Minibinder design against a DUF6950 family protein from Vibrio parahaemolyticus

A leucine in a helical stretch of the target, a DUF6950 family protein from Vibrio parahaemolyticus, lay at the center of the site, where the first and third helices of a 94-residue minibinder both reached it. All structures described here were computer models, and every binding outcome was a prediction drawn from them rather than a measurement.

Target sequence: MDKYQALFAFYESRKNVEFEWGKSDCALLGADWLKHYLGQDFATDFRGRYRTAIGSRRLLTRFGFKSLTAAVQAQLGEPLVSPLLAQRGDIVIVDSDMGEAVGIADGHGAMVQSSEGIERAPIGDVLVAWRVS

Starting binder sequence: PSAAEVRRRFEEHQARFVALAQQVFAMRRRGRRARREGLTGASRRQGRRDQKEIERLKVRIRERFAILQRISAEDPSAVAPEMAQVQTIVEAIF

Predicted starting complex, target first:
Amino acid sequence: MDKYQALFAFYESRKNVEFEWGKSDCALLGADWLKHYLGQDFATDFRGRYRTAIGSRRLLTRFGFKSLTAAVQAQLGEPLVSPLLAQRGDIVIVDSDMGEAVGIADGHGAMVQSSEGIERAPIGDVLVAWRVS
Amino acid sequence: PSAAEVRRRFEEHQARFVALAQQVFAMRRRGRRARREGLTGASRRQGRRDQKEIERLKVRIRERFAILQRISAEDPSAVAPEMAQVQTIVEAIF
């Protein structure tokens, strides 16, 4: 499946999904995209195991991660030399009102899951990026 | 020149362009954080220094943008996605 066709289908499948900690939240959007596109769930240890923001932080600490960025880097390896080189479909870390969020690059910034739905964060708030081939 | 040579040259200058742009965005995020946490004498002084540096960085960013535009014009299809990214960043800065 072409990556951009997969990305469109992914967003179509998600457009009416409401925010829910541990299922469809600001930390899991990227893992959901990679599961859709690559067939692998990079968040199996976290999915469904917390129901609050505090719960998500406790779970990260339990696995030995100081931050969401560290957890993503443990799965995806070395990031791009600059997040400004991110391309559509790349996994990114975004500085959001809820703290760090895992987003999907879209050429003008990144898509993130917020309590209001999937929204675009501006490119200046993208902190780290990993290439998704 | 070949498409591969145009792409190589573009990427070289793009790396310098994104490094400069990254500094501007980092300074802007620092300023937003300081305002959320409550301004102090120290953070106001840092904000003034950052604003001066941002204006200097903008000059260098314009210079790199012009170089990228010239390289892109040699073979626009070779670097079209990358040039679109550069244009998005310029719009976000200016």

That leucine was the target's L84, flanked by P83 and L85. Nearby on the target lay H108 in a loop, the helical residues I123, G124 and D125, and the acidic D95 and D97. Binder positions 11 to 36 belonged to helix 1, and 85 to 92 to helix 3. Every mutation was made in the binder, and each variant was built on and compared with the best design so far.

1. Q85T and T88I changed the binder's Q85, which hydrogen-bonded to the backbone of target A86, and T88, which lay against target H108. For this binder, the pair was predicted to be binding-neutral, and the starting design was kept. T85 only grazed target L84, while I88 still rested on H108. Either the backbone bond mattered little or the larger isoleucine made up for its loss.

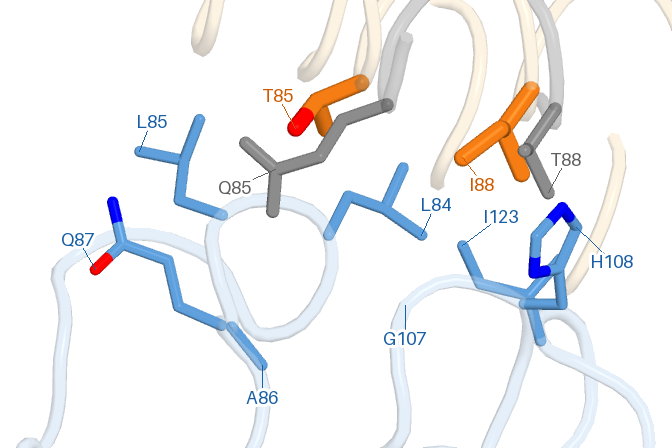
Binder mutations T88I and Q85T near target L84, A86 and H108, with old side chains in gray, new ones in orange and target residues in blue. Only one of the repeated predictions is pictured each time, with dashes for its possible hydrogen bonds; the text follows the consensus of the predictions, so the two can differ.

2. V18G and T88S replaced a valine packed against target S82, L84 and L85 and the threonine on target H108. With these mutations, the binder appeared in the model to bind far less tightly. G18 hardly reached L84, and S88 hydrogen-bonded to H108. Glycine removes a side chain and destabilizes helices, a cost the new bond probably could not repay.

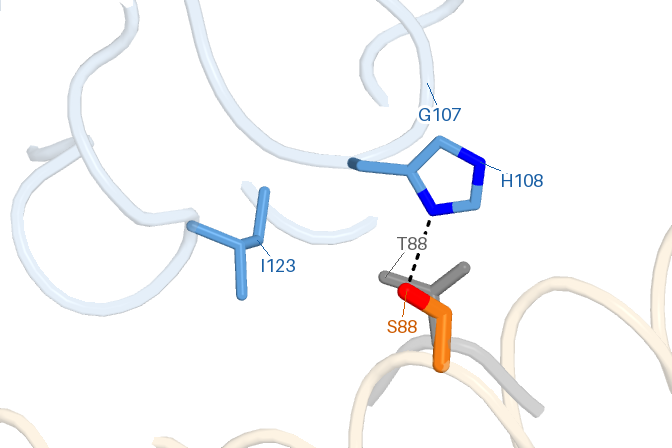
Binder mutation T88S beside target G107, H108 and I123.

3. V18M, F25L and A92V altered the same valine, the phenylalanine on target L84 and G124, and an alanine that brushed target I123. Predicted binding strength seemed much lower than for the best design so far. M18 kept L84 and L85 but lost S82, L25 kept both partners, and V92 packed against I123. The contacts explained little, though leucine may have covered the surface less well than a flat ring.

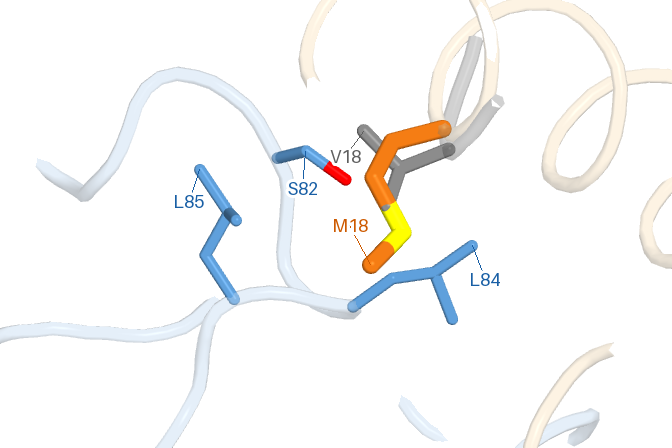
Binder mutation V18M beside target S82, L84 and L85.

4. Q14R, V18N and T88I changed the glutamine on target L85, the valine on target S82, L84 and L85, and the threonine on target H108. Modeled engagement of the target intensified, and this variant became the best design so far. R14 and I88 kept the old partners, N18 touched only L84, and binder R36 now met target D97. Arginine's long chain and isoleucine's bulk plausibly suited a leucine and a histidine ring, but no single mutation could be credited.

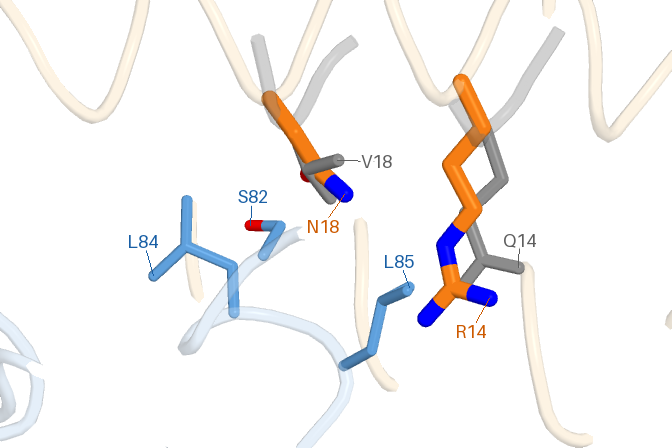
Binder mutations V18N and Q14R beside target S82, L84 and L85.

5. E11R and M27L replaced residues with no lasting target contact. For this binder, they were computed to be binding-neutral and were not carried forward. Neither new side chain settled on the target, which probably explained the tolerance, although binder R14 gained a hydrogen bond to the backbone of target L84.

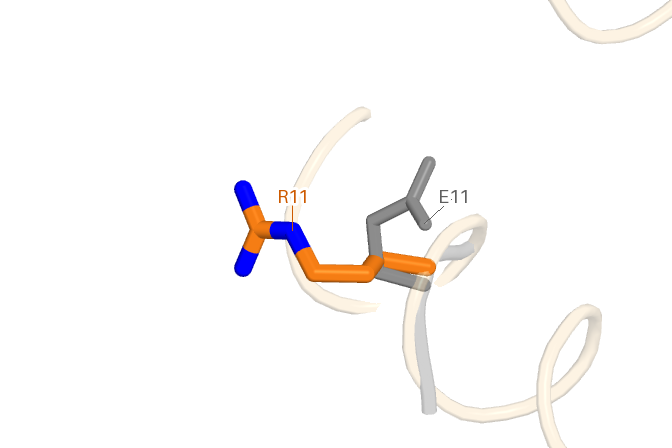
Binder mutation E11R, with no target residue close enough to be drawn.

6. F25L and I88A shortened the side chains resting on target L84 and G124 and on target H108, respectively. With both, the binder was predicted to hold the target much less tightly. L25 kept only G124, A88 scarcely reached H108, and binder R36 left target D97. Thinner nonpolar packing on both helices was the likely cause.

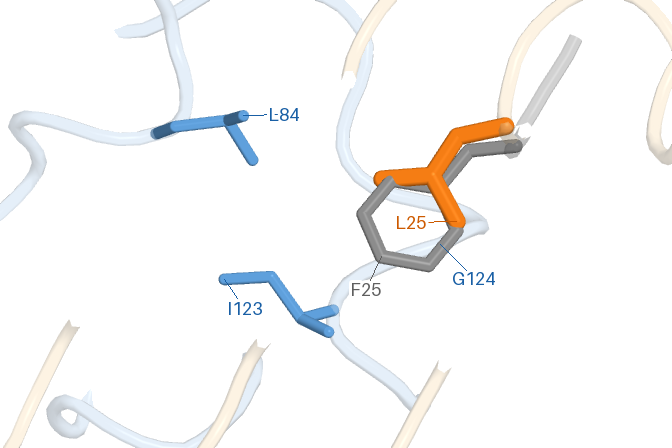
Binder mutation F25L beside target L84, I123 and G124.

7. R33Q and Q85R changed an arginine salt-bridged to target D95 and the glutamine bonded to the backbone of target A86. Computed binding strength seemed lower than for the best design so far. Q33 made no stable contact, while R85 bonded to the backbones of both L84 and A86. The extra bond may not have compensated for losing position 33's link to D95.

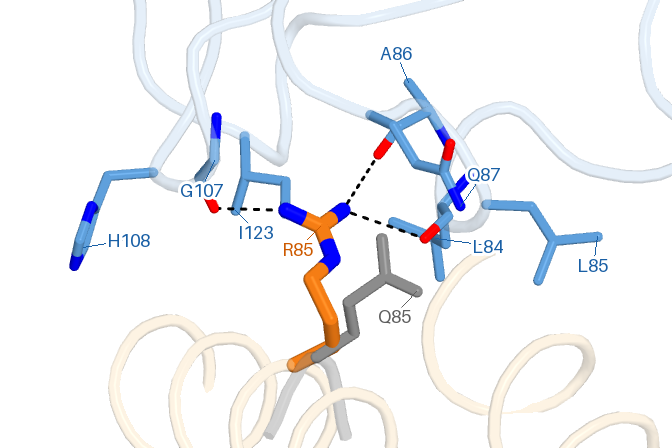
Binder mutation Q85R near target L84, A86 and H108.

8. N18F, R29S and R32N replaced the asparagine on target L84 and two arginines. R29 lay along target D95 and L127 and bonded to the backbone of target G124, while R32 paired with target D125. Predicted engagement waned sharply. F18 packed on L84 and L85, but S29 only skimmed the target and N32 had no steady partner. Binder Q22 also left target P83, and binder Q85 lost its bond. The short, neutral replacements probably lacked the reach and charge for this acidic patch.

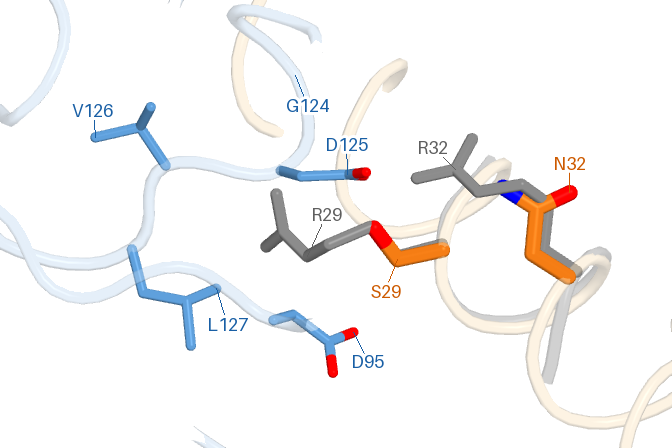
Binder mutations R29S and R32N near target D95, G124, D125 and L127.

9. N18G and I88Y changed the residues on target L84 and H108, respectively. For this binder, the pair was predicted to hinder binding severely. Y88 packed on H108 and I123 and bonded to the H108 backbone, and binder F25 also reached I123. However, G18 barely met L84, and binder R36 lost target D97. As in variant 2, glycine at 18 was a likely liability, though the tyrosine could not be judged separately.

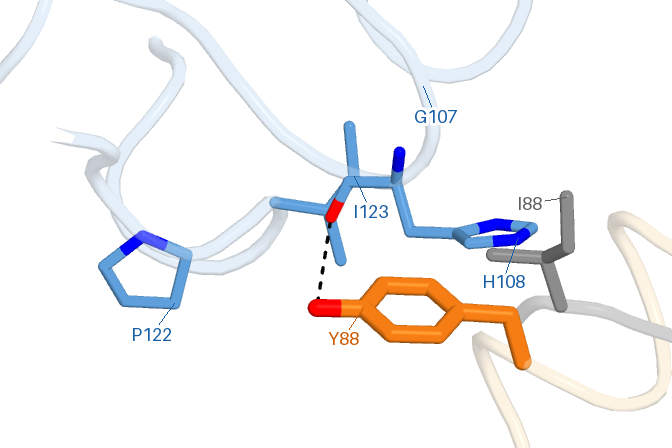
Binder mutation I88Y beside target H108, P122 and I123.

10. Q22V, F25Q and Q85I replaced the glutamine on target P83 and L84, the ring on target L84 and G124, and the glutamine bonded to target A86. With these, the modeled binder appeared to bind far less tightly. It adopted a different pose, with V22 on target R120 and P122, Q25 on E119 and the R120 backbone, and I85 on Y11, D106 and M111. Trading the central ring for a polar side chain may have undone the original fit.

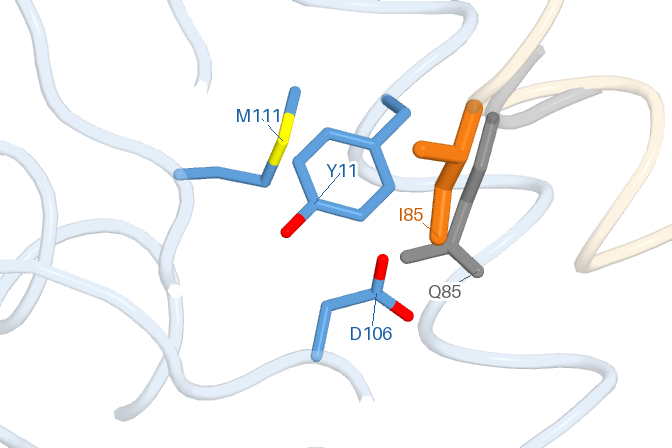
Binder mutation Q85I with target Y11, D106 and M111, the old binder laid onto the new pose.

11. F25L, R29E and I89A altered the ring on target L84 and G124, the arginine spanning target D95, G124 and L127, and the isoleucine on target L84. Predicted binding strength fell far below that of the best design so far. No reliable pose emerged, so new contacts could not be assigned. Plausibly, the smaller side chains uncovered L84 while the glutamate was repelled by target D95 and D125.

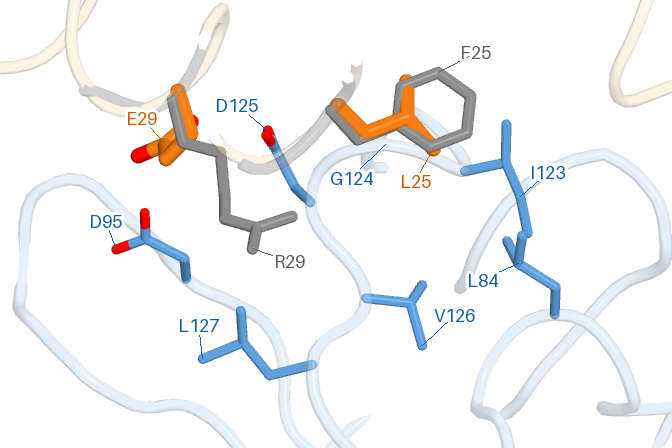
Binder mutations R29E and F25L laid onto the earlier design's pose, near target L84, D95, G124 and D125.

12. R14A and I89K changed the residues packed against target L85 and L84, respectively. Computed engagement weakened greatly. A14 lost steady contact, while K89 lay on L84 and I123 and bonded to the L84 backbone. Binder R36 gained a salt bridge to target D95, and binder Q85 lost its bond. Placing a charge between nonpolar side chains probably carried a penalty, and the lost L85 contact may have added to it.

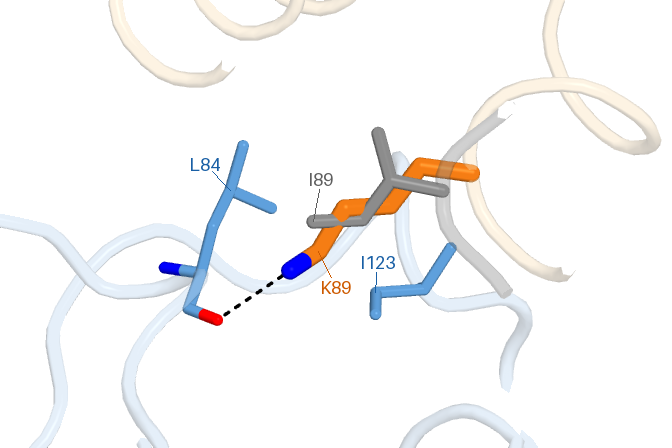
Binder mutation I89K beside target L84 and I123.

13. R29N, R33I and R36V replaced the arginine on target D95, G124 and L127 and those salt-bridged to target D95 and D97. For this binder, the set was predicted to hinder binding heavily. The model could not place the variant with confidence. Removing so much positive charge opposite the target's aspartates was the likely reason.

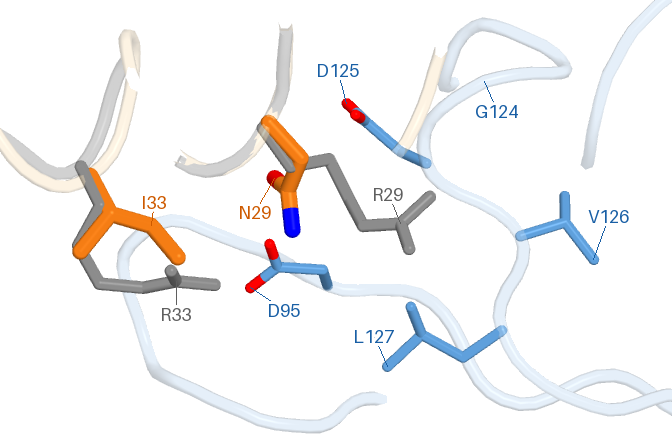
Binder mutations R29N and R33I laid onto the earlier design's pose, near target D95, D125 and L127.

14. F25R and I89Y changed the two hydrophobic residues that met target L84 from opposite helices, F25 also covering target G124. With this pair, the binder was expected to bind much less tightly. No dependable pose was found. A charge on one side of L84 and a bulkier ring on the other may each have spoiled the packing.

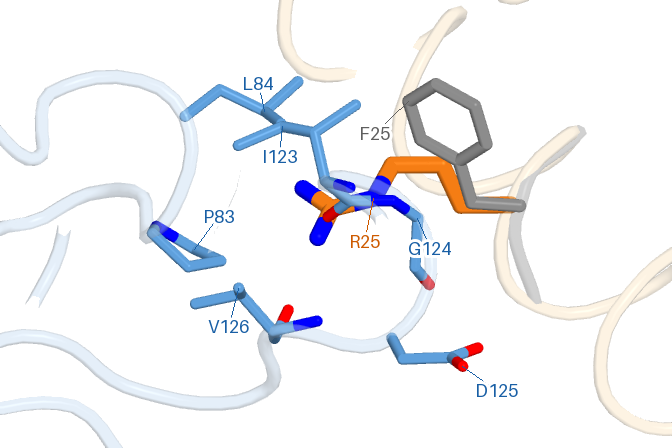
Binder mutation F25R laid onto the earlier design's pose, near target P83, L84, I123 and G124.

15. F25R and Q85N replaced the ring on target L84 and G124 and the glutamine bonded to target A86. Modeled binding strength seemed far lower than for the best design so far, and the pose was again uncertain. Since variant 1 had tolerated a shorter residue at binder position 85, arginine on the nonpolar patch was the likelier cause.

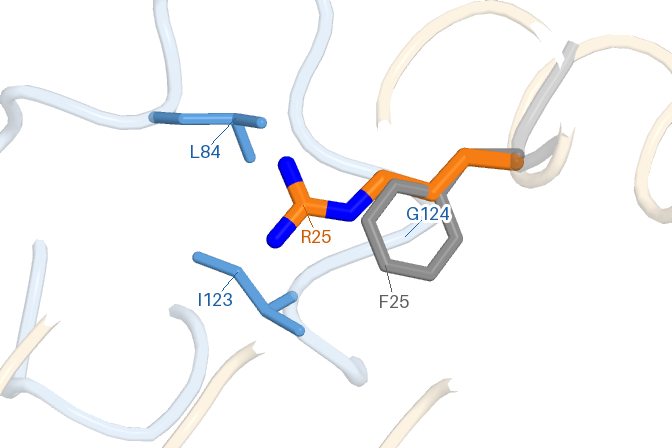
Binder mutation F25R laid onto the earlier design's pose, beside target L84, I123 and G124.

16. R14L and R33N changed the arginine on target L85 and the one paired with target D95. Predicted engagement persisted essentially unchanged, and the mutations were not adopted. L14 only grazed L85, binder R36 lost its salt bridge to target D97, and binder Q85 lost its bond. However, N33 hydrogen-bonded to D95 and binder R32 formed a salt bridge with it. Keeping partners for D95 may have cushioned the losses.

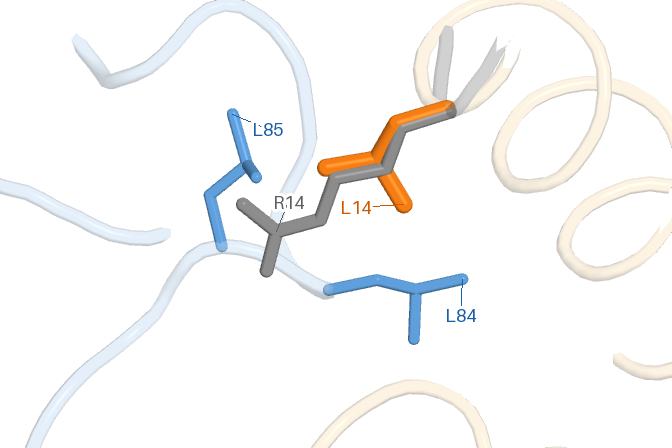
Binder mutation R14L beside target L84 and L85.

17. R14E, Q22H and R29Y replaced the residues on target L85, on target P83 and L84, and across target D95, G124 and L127. For this binder, they were computed to hinder binding strongly. E14 lost steady contact, H22 kept only P83, and Y29 kept its packing but not the G124 bond. Binder N18 left L84, R33 left D95 and R36 left D97, while R32 and R36 paired with D95. Those new salt bridges apparently could not offset the looser hold on L84, L85 and G124.

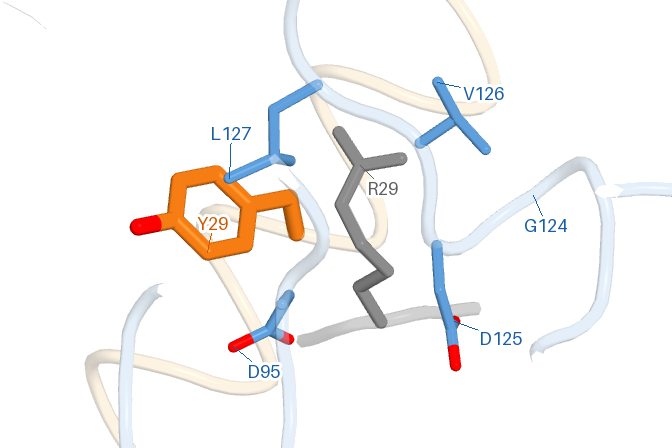
Binder mutation R29Y near target D95, G124, D125 and L127.

18. N18E and R33V changed the asparagine on target L84 and the arginine paired with target D95. With them, the binder appeared in the prediction to bind far less tightly. E18 still lay on L84, V33 hardly reached D95, and binder Q22 and Q85 lost target P83 and A86, respectively. A carboxylate against leucine was probably unfavorable, and valine could not hydrogen-bond to D95 as N33 had.

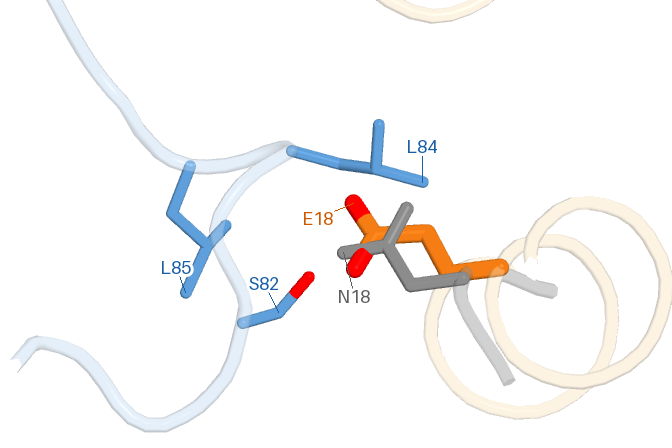
Binder mutation N18E beside target S82, L84 and L85.

19. E11R and Q22V replaced a glutamate with no lasting contact and the glutamine on target P83 and L84. Predicted binding strength seemed higher than for the best design so far, and both mutations were kept. R11 stayed off the target, while V22 packed on P83 and L84. Binder R29 gained a salt bridge to target D95 and binder I89 reached target I123, though R36 stopped packing on D97. Valine plausibly suited proline and leucine better than a polar amide did. E11R had been part of neutral variant 5, which pointed toward Q22V without isolating it.

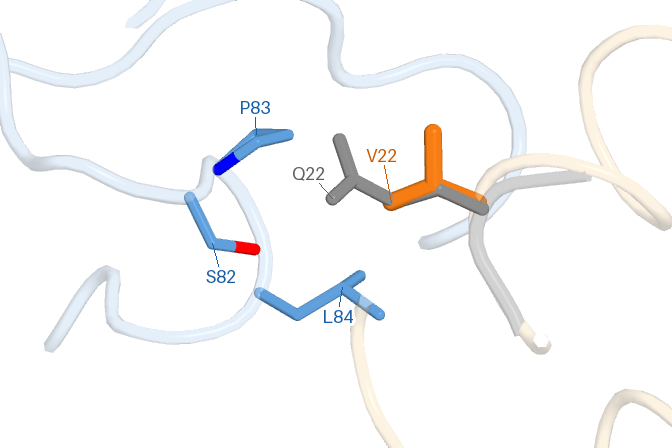
Binder mutation Q22V beside target S82, P83 and L84.

Variant 19 was the best design overall, carrying E11R, Q14R, V18N, Q22V and T88I. It had a confidently modeled interface and was predicted to bind far better than the starting design.

Final binder sequence: PSAAEVRRRFREHRARFNALAVQVFAMRRRGRRARREGLTGASRRQGRRDQKEIERLKVRIRERFAILQRISAEDPSAVAPEMAQVQIIVEAIF

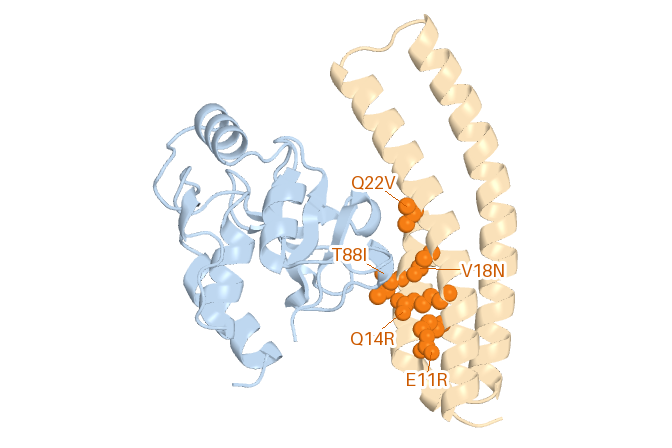
The whole final complex, with the target in pale blue, the binder in pale orange and side chains that differ from the start as orange spheres.

The predictions favored close, uncharged packing around target L84, though every variant combined mutations and so each preference remained an inference. Binder F25 covered target L84 and G124, I89 met L84 and I123, V22 lay on P83 and L84, and I88 rested on H108. Every variant that replaced F25 or I89 fared much worse. Binder position 18 did best with compact asparagine or valine, whereas glycine, glutamate, methionine and phenylalanine appeared only in much poorer designs.

Toward the target's aspartates, the predictions favored long, positive side chains. Binder R29 paired with D95, lay on L127 and bonded to the G124 backbone, and all variants lacking it fell sharply. Binder R32 paired with D125, and position 33 did best with arginine or asparagine able to reach D95. Binder R14 on target L85 and the bond from Q85 to target A86 completed the interface but seemed more negotiable. The changes to avoid, by these predictions, were shrinking the side chains around L84, placing charge at binder positions 18, 25 or 89, and stripping arginines from the acidic patch, even when a new hydrogen bond came in exchange.